Biochemist: The target is a PqqD family protein, or possibly one domain of it, and the binder is an antibody Fv.

Target sequence: MKIKKGFILKSVSDKFIVVPVGEEAVNFNGLMTLNKSGKLLFEALQQESTIESLTELVMEKYEIDQRTAKLDVESFVKKLKDKQIIE

Starting design: VH: QVQLVQSGAEVKKPGSSVKVSCKASGGTLNYLAISWVRQAPGQGLEWMGWILPIIRRKNYAQKFQGRVIITADESSNTAYMELNSLKSEDTAVYYCAKLEDADNPKRSLMVELIGLIWGQGTMVTVSS VL: DIVLTQTPLSLPVSLGDQASISCRSSQSLVDSDGDTYLHWYLQKPGQSPKLLIYKVSNRFSGVPDRFSGSGSGTDFTLKISRVEAEDLGVYFCSQDLDFLRYTFGAGTKLELK

How does the antibody sit at the outset?

Structural biologist: The predictions give it no dependable placement on the target. Every structure and binding effect we discuss is computed, and however plausible, none is measured. Residues are numbered sequentially along each chain, without an antibody numbering scheme. Each round is compared with the parent sequence, the best design up to that point.

Biochemist: The first round is heavy-chain Arg57→Tyr, in CDR-H2. What happens?

Structural biologist: It is predicted to bind worse. A flexible cation becomes a neutral aromatic ring, but neither version has a reliable pose, so contacts cannot tell us why. Arg57 stays.

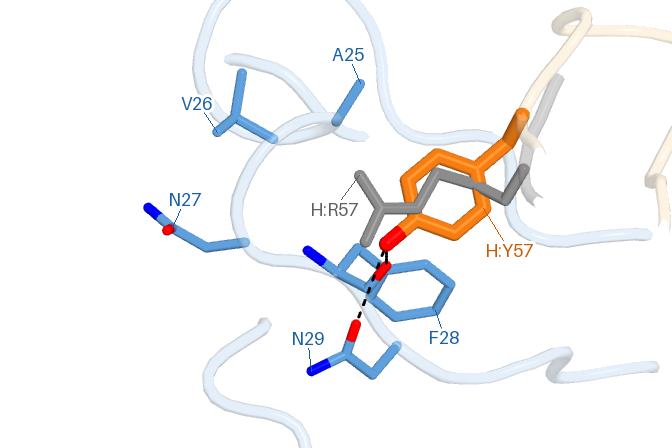
Heavy-chain Arg57→Tyr with target Ala25 to Asn29; close-ups show the old side chain in gray, the new one in orange and target residues in blue. In every panel, a dashed line is a polar contact in that particular model; the description keeps to bonds found in a majority of the models.

Biochemist: And heavy-chain Arg57→Leu?

Structural biologist: That is expected to reduce affinity too, and is dropped. The placement remains uncertain. Both replacements remove the positive charge and the guanidinium hydrogen-bond donors, which may be what matters.

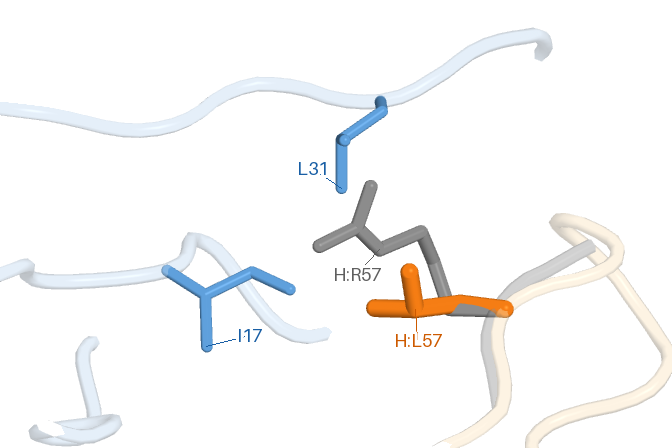
Heavy-chain Arg57→Leu with target Ile17 and Leu31, the old binder laid onto the new pose.

Biochemist: What about heavy-chain Asp101→Ser, in CDR-H3?

Structural biologist: The variant is expected to be a weaker binder, so Asp101 remains. Serine is shorter and uncharged, but with no settled pose I cannot point to a lost partner.

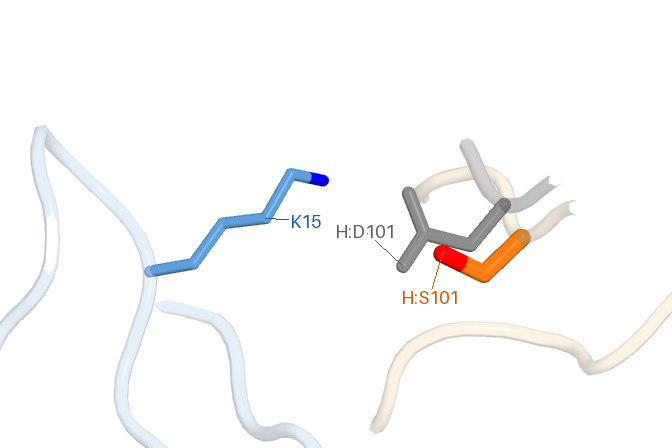
Heavy-chain Asp101→Ser with target Lys15.

Biochemist: Further along that loop, heavy-chain Met110→Trp?

Structural biologist: Predicted binding is about the same. The bulky indole leaves the antibody's position unresolved, and the parent sequence keeps methionine.

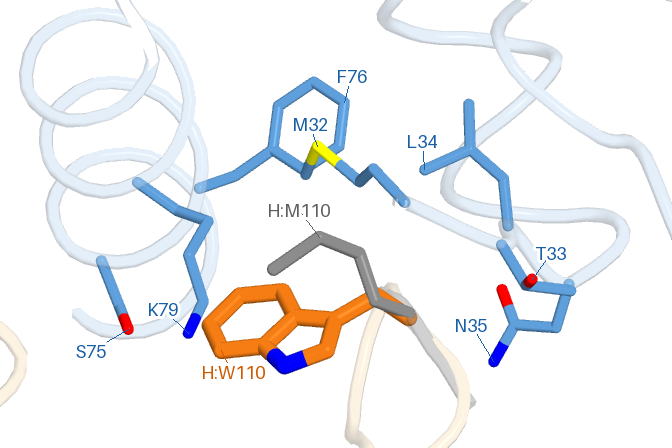
Heavy-chain Met110→Trp with target Met32 to Asn35, Ser75, Phe76 and Lys79.

Biochemist: And its neighbor, heavy-chain Leu109→Gly?

Structural biologist: This is predicted to boost binding greatly, and it becomes the parent sequence. The antibody now has a defined pose. The backbone of heavy-chain Gly109 hydrogen-bonds to the backbone of target Asn35, and also to target Ser37, in a helix just beyond. Glycine has no side chain and can adopt backbone angles that leucine resists, so I infer that it lets CDR-H3 come close enough for main-chain pairing.

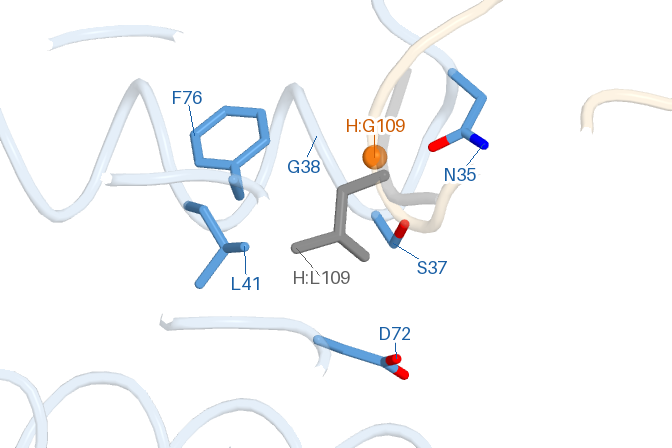
Heavy-chain Leu109→Gly with target Asn35, Ser37, Gly38, Leu41, Asp72 and Phe76.

Biochemist: With Gly109 in place, what does heavy-chain Ala33→Leu do in CDR-H1?

Structural biologist: It is computed to be strongly unfavorable and is not kept. The alanine has no consistent target contact, and the leucine only grazes target Leu31. Elsewhere, light-chain Ser32 gains a hydrogen bond, involving backbone, with target Lys78. These small changes do not account for so large a loss.

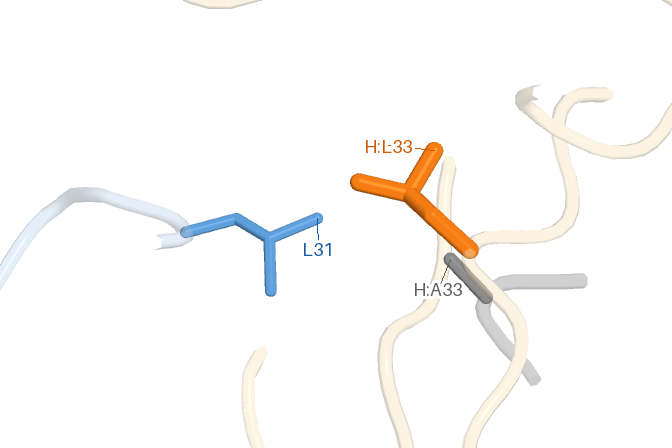
Heavy-chain Ala33→Leu with target Leu31.

Biochemist: In the same loop, heavy-chain Tyr31→Leu?

Structural biologist: We get a design expected to be a much weaker binder, so tyrosine stays. It lies against the target's strand residues Val12, Lys15 and Ile17 and hydrogen-bonds to Lys15, whereas leucine reaches only Val12. Heavy-chain Val111 also loses touch with target Leu34, and heavy-chain Leu113 with target Leu31. A flat ring with a polar group may suit this partly greasy, partly charged surface better than a branched hydrocarbon.

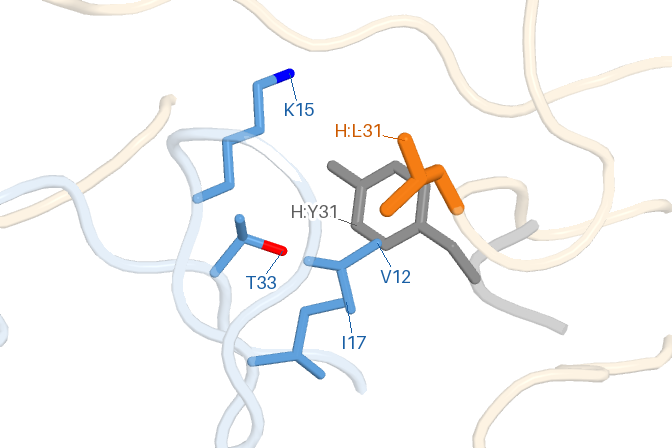
Heavy-chain Tyr31→Leu with target Val12, Lys15, Ile17 and Thr33.

Biochemist: How does heavy-chain Leu52→Phe/Asp101→Ser/Arg107→Thr fare?

Structural biologist: The set is predicted to diminish binding and is discarded. Some changes look helpful. In CDR-H2, Phe52 adds target Ile17 to the leucine's contact with target Leu31. In CDR-H3, Thr107 removes a positive charge near target Lys79, rests against it and target Ser75, and hydrogen-bonds to that serine. Heavy-chain Ile54 and Val111 gain backbone hydrogen bonds with target Lys10 and Thr33, respectively.

However, heavy-chain Ser101 gives up the aspartate's salt bridge to target Lys15. Heavy-chain Tyr31 also leaves target Val12 and Ile17, and heavy-chain Arg57 loses its hydrogen bond to the backbone of target Phe28. The salt bridge is a suspect, given the earlier result with Ser101 alone, but this round cannot separate the replacements.

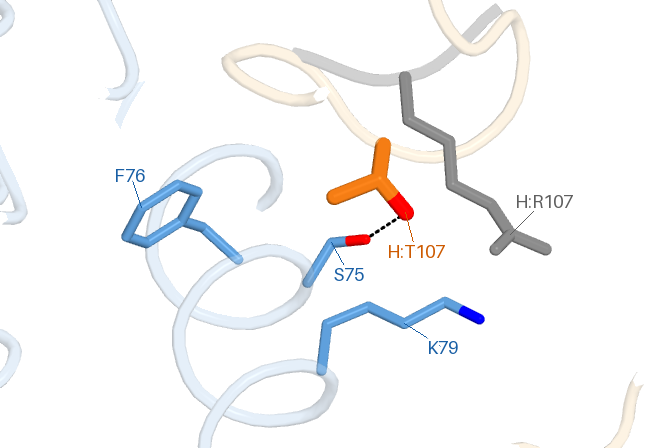
Heavy-chain Arg107→Thr with target Ser75, Phe76 and Lys79.

Biochemist: What about heavy-chain Met110→Phe?

Structural biologist: Phenylalanine is expected to enhance affinity, and it enters the parent sequence. Both side chains nestle among target Met32 and Leu34, on a strand, and target Phe76 and Lys79, on a helix. Heavy-chain Val111 also picks up contact with target Lys15. With the same partners at position 110, the rigid ring probably fills this largely hydrophobic site more snugly. Aromatic character is no guarantee, since tryptophan brought no predicted gain, albeit in a design with no settled pose.

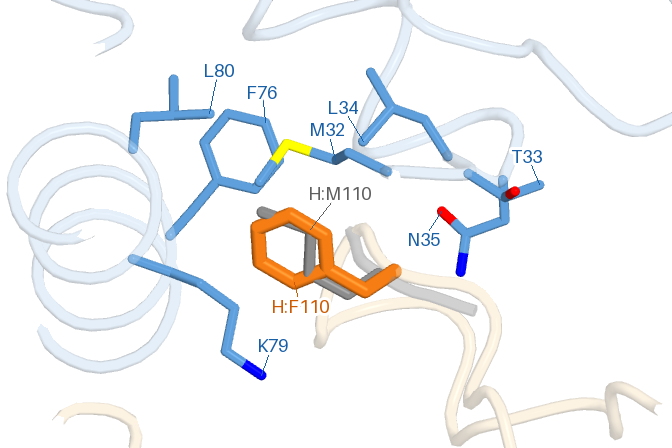
Heavy-chain Met110→Phe with target Met32 to Asn35, Phe76, Lys79 and Leu80.

Biochemist: Then heavy-chain Leu52→Arg?

Structural biologist: Affinity is expected to be essentially unchanged, and leucine is retained. Arginine preserves the packing against target Leu31 and adds a hydrogen bond to the backbone of target Gly30, while light-chain Asp33 comes to rest against target Lys79. The cost of stripping water from a charged group may cancel those gains.

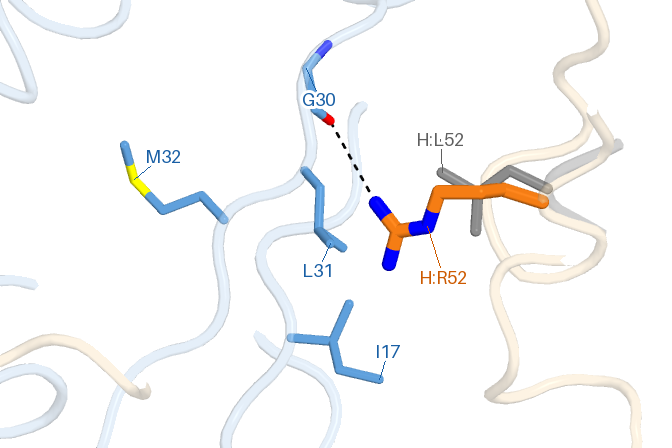
Heavy-chain Leu52→Arg with target Ile17, Gly30, Leu31 and Met32.

Biochemist: What does heavy-chain Arg57→Tyr do in this parent sequence?

Structural biologist: Here it is predicted to bind far worse, so Arg57 stays. The arginine hydrogen-bonds to the backbone of target Phe28, in a loop, and with tyrosine the complex no longer has a trustworthy pose. A long donor side chain reaching a backbone carbonyl may anchor this edge, which would also fit the earlier tyrosine and leucine results.

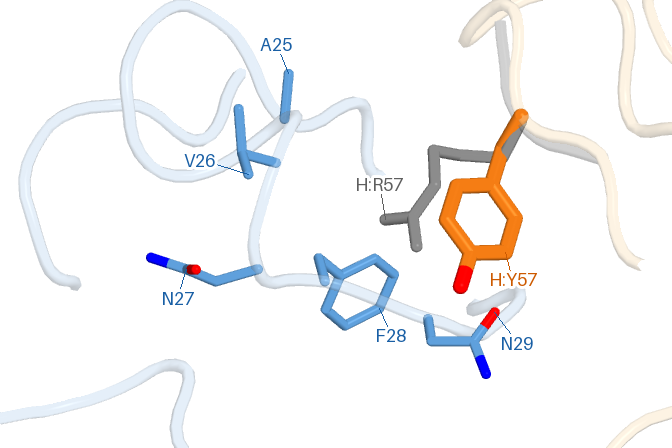
Heavy-chain Arg57→Tyr with target Ala25 to Asn29, the variant laid onto the earlier design's pose.

Biochemist: And heavy-chain Leu52→Phe/Phe110→Met with light-chain Phe99→Leu?

Structural biologist: Together they are expected to reduce affinity sharply, and none is kept. Heavy-chain Phe52 again reaches target Ile17 as well as Leu31, and heavy-chain Met110 keeps the ring's partners. In CDR-L3, light-chain Leu99 holds on to target Leu31 but loses Gly30. Heavy-chain Ile54 and Ile55 come away from target Val19 and Pro20, respectively. Undoing Phe110 probably contributes, but the size of the loss cannot be pinned on one replacement.

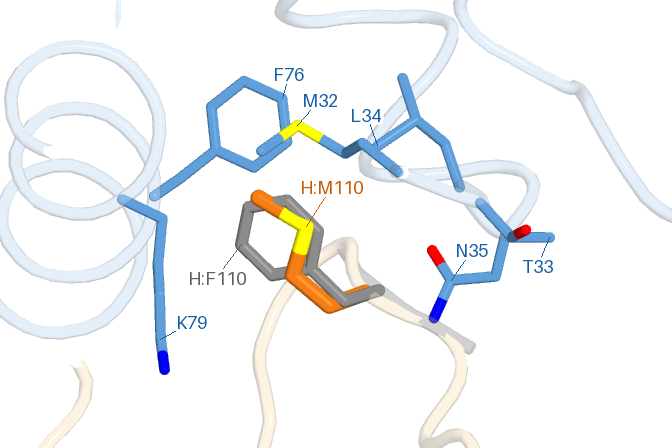
Heavy-chain Phe110→Met with target Met32 to Asn35, Phe76 and Lys79.

Biochemist: How about heavy-chain Tyr31→His/Val111→Ile with light-chain Phe99→Asn?

Structural biologist: This combination is computed to be favorable, and all three pass into the parent sequence. Heavy-chain His31 keeps target Val12 but gives up Ile17. Like the valine, heavy-chain Ile111 packs against target Lys15, Thr33, Leu34 and Asn35 and pairs backbone to backbone with Thr33. Light-chain Asn99 trades target Gly30 and Leu31 for Asn29, a polar neighbor suited to an amide.

Light-chain Leu100 now covers target Leu31, and light-chain Ser32 meets and hydrogen-bonds to target Asp82. Heavy-chain Ile54 and Ile55 lose target Val19 and Pro20 here too, so that loss need not be decisive. Likewise, His31 touches only target Val12, as leucine did there, so reduced reach alone may not explain the leucine result. No single replacement can take the credit.

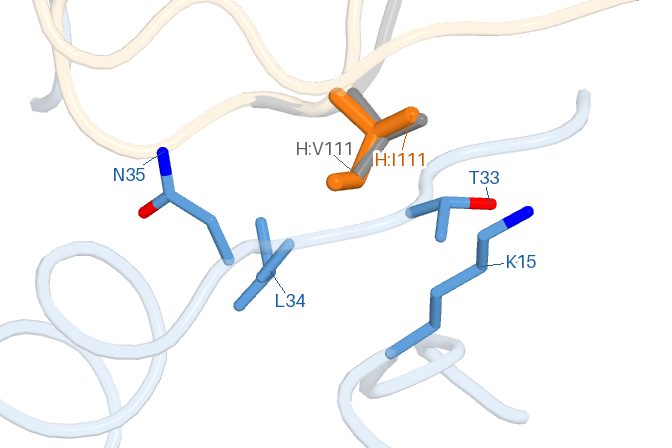
Heavy-chain Val111→Ile with target Lys15, Thr33, Leu34 and Asn35.

Biochemist: What comes of heavy-chain Leu29→Phe with light-chain Asp96→Ser/Leu97→Thr?

Structural biologist: The effect is computed to be roughly neutral, and the parent sequence stands. These CDR-H1 and CDR-L3 positions make no lasting contact with the target before or after, which probably explains the tolerance.

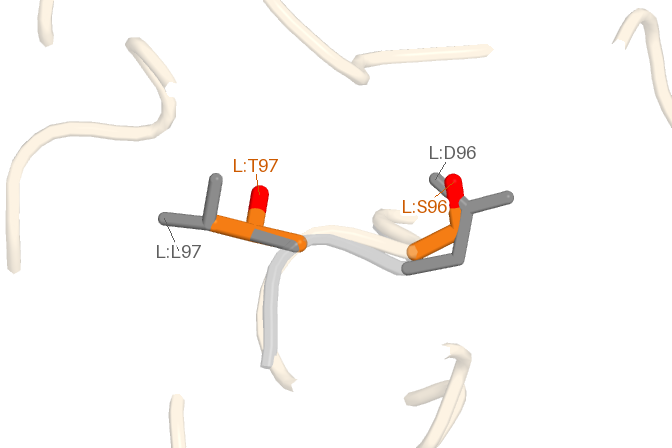
Light-chain Asp96→Ser/Leu97→Thr, with no target residue close enough to be drawn.

Biochemist: And heavy-chain Ala33→Leu in the present background?

Structural biologist: This time it is predicted to bind about as well, and alanine stays. Either side chain merely brushes target Leu31. The earlier penalty seems to depend on the surrounding sequence, though the contacts do not show how.

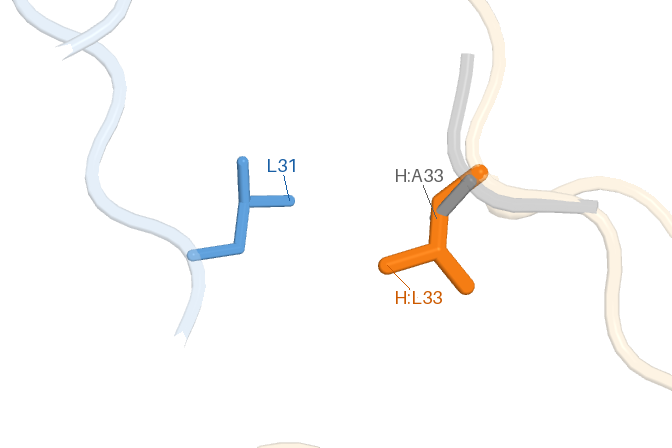
Heavy-chain Ala33→Leu with target Leu31.

Biochemist: Which design comes out best overall?

Structural biologist: The one carrying heavy-chain Tyr31→His/Leu109→Gly/Met110→Phe/Val111→Ile and light-chain Phe99→Asn. It is expected to be a far stronger binder than the starting design, and its interface is predicted with confidence.

Final design: VH: QVQLVQSGAEVKKPGSSVKVSCKASGGTLNHLAISWVRQAPGQGLEWMGWILPIIRRKNYAQKFQGRVIITADESSNTAYMELNSLKSEDTAVYYCAKLEDADNPKRSGFIELIGLIWGQGTMVTVSS VL: DIVLTQTPLSLPVSLGDQASISCRSSQSLVDSDGDTYLHWYLQKPGQSPKLLIYKVSNRFSGVPDRFSGSGSGTDFTLKISRVEAEDLGVYFCSQDLDNLRYTFGAGTKLELK

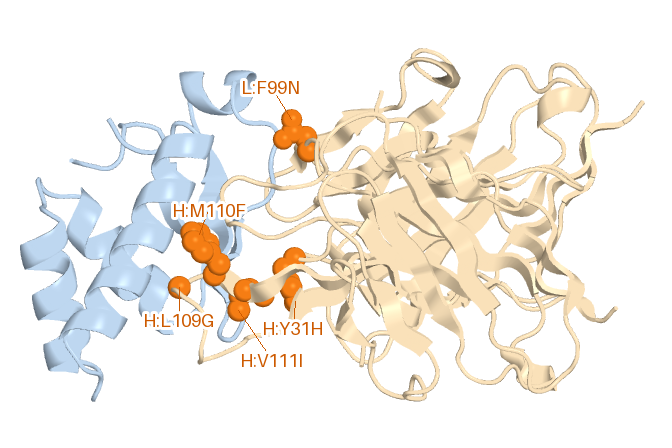
The whole final complex, with the target in pale blue, the binder in pale orange and side chains that differ from the start as orange spheres.

Biochemist: So what does this target want from a binder?

Structural biologist: The predictions favor a CDR-H3 lying close along target Met32 to Asn35. On the heavy chain, that means glycine at 109 for backbone pairing, phenylalanine at 110 between strand and helix, and a beta-branched hydrophobic residue at 111. Beside them, heavy-chain Asp103 hydrogen-bonds to target Asn35.

Around that core, they favor aliphatic side chains: heavy-chain Leu52 and light-chain Leu100 on target Leu31, heavy-chain Ile54 on target Lys10, Val12 and Ile17, and heavy-chain Ile55 on target Val19, with a polar ring at heavy-chain 31 against target Val12. Acids meet the target's lysines, heavy-chain Asp101 with Lys15 and light-chain Asp33 with Lys79. Heavy-chain Arg57 hydrogen-bonds to target Asn29 and the backbone of Ala25 and Phe28, while light-chain Ser32 engages target Asp82.

On the heavy chain, they argue against leucine at 109 or 31, tyrosine or leucine at 57, and serine at 101, and give no reason to enlarge Ala33. An added contact does not by itself improve predicted binding.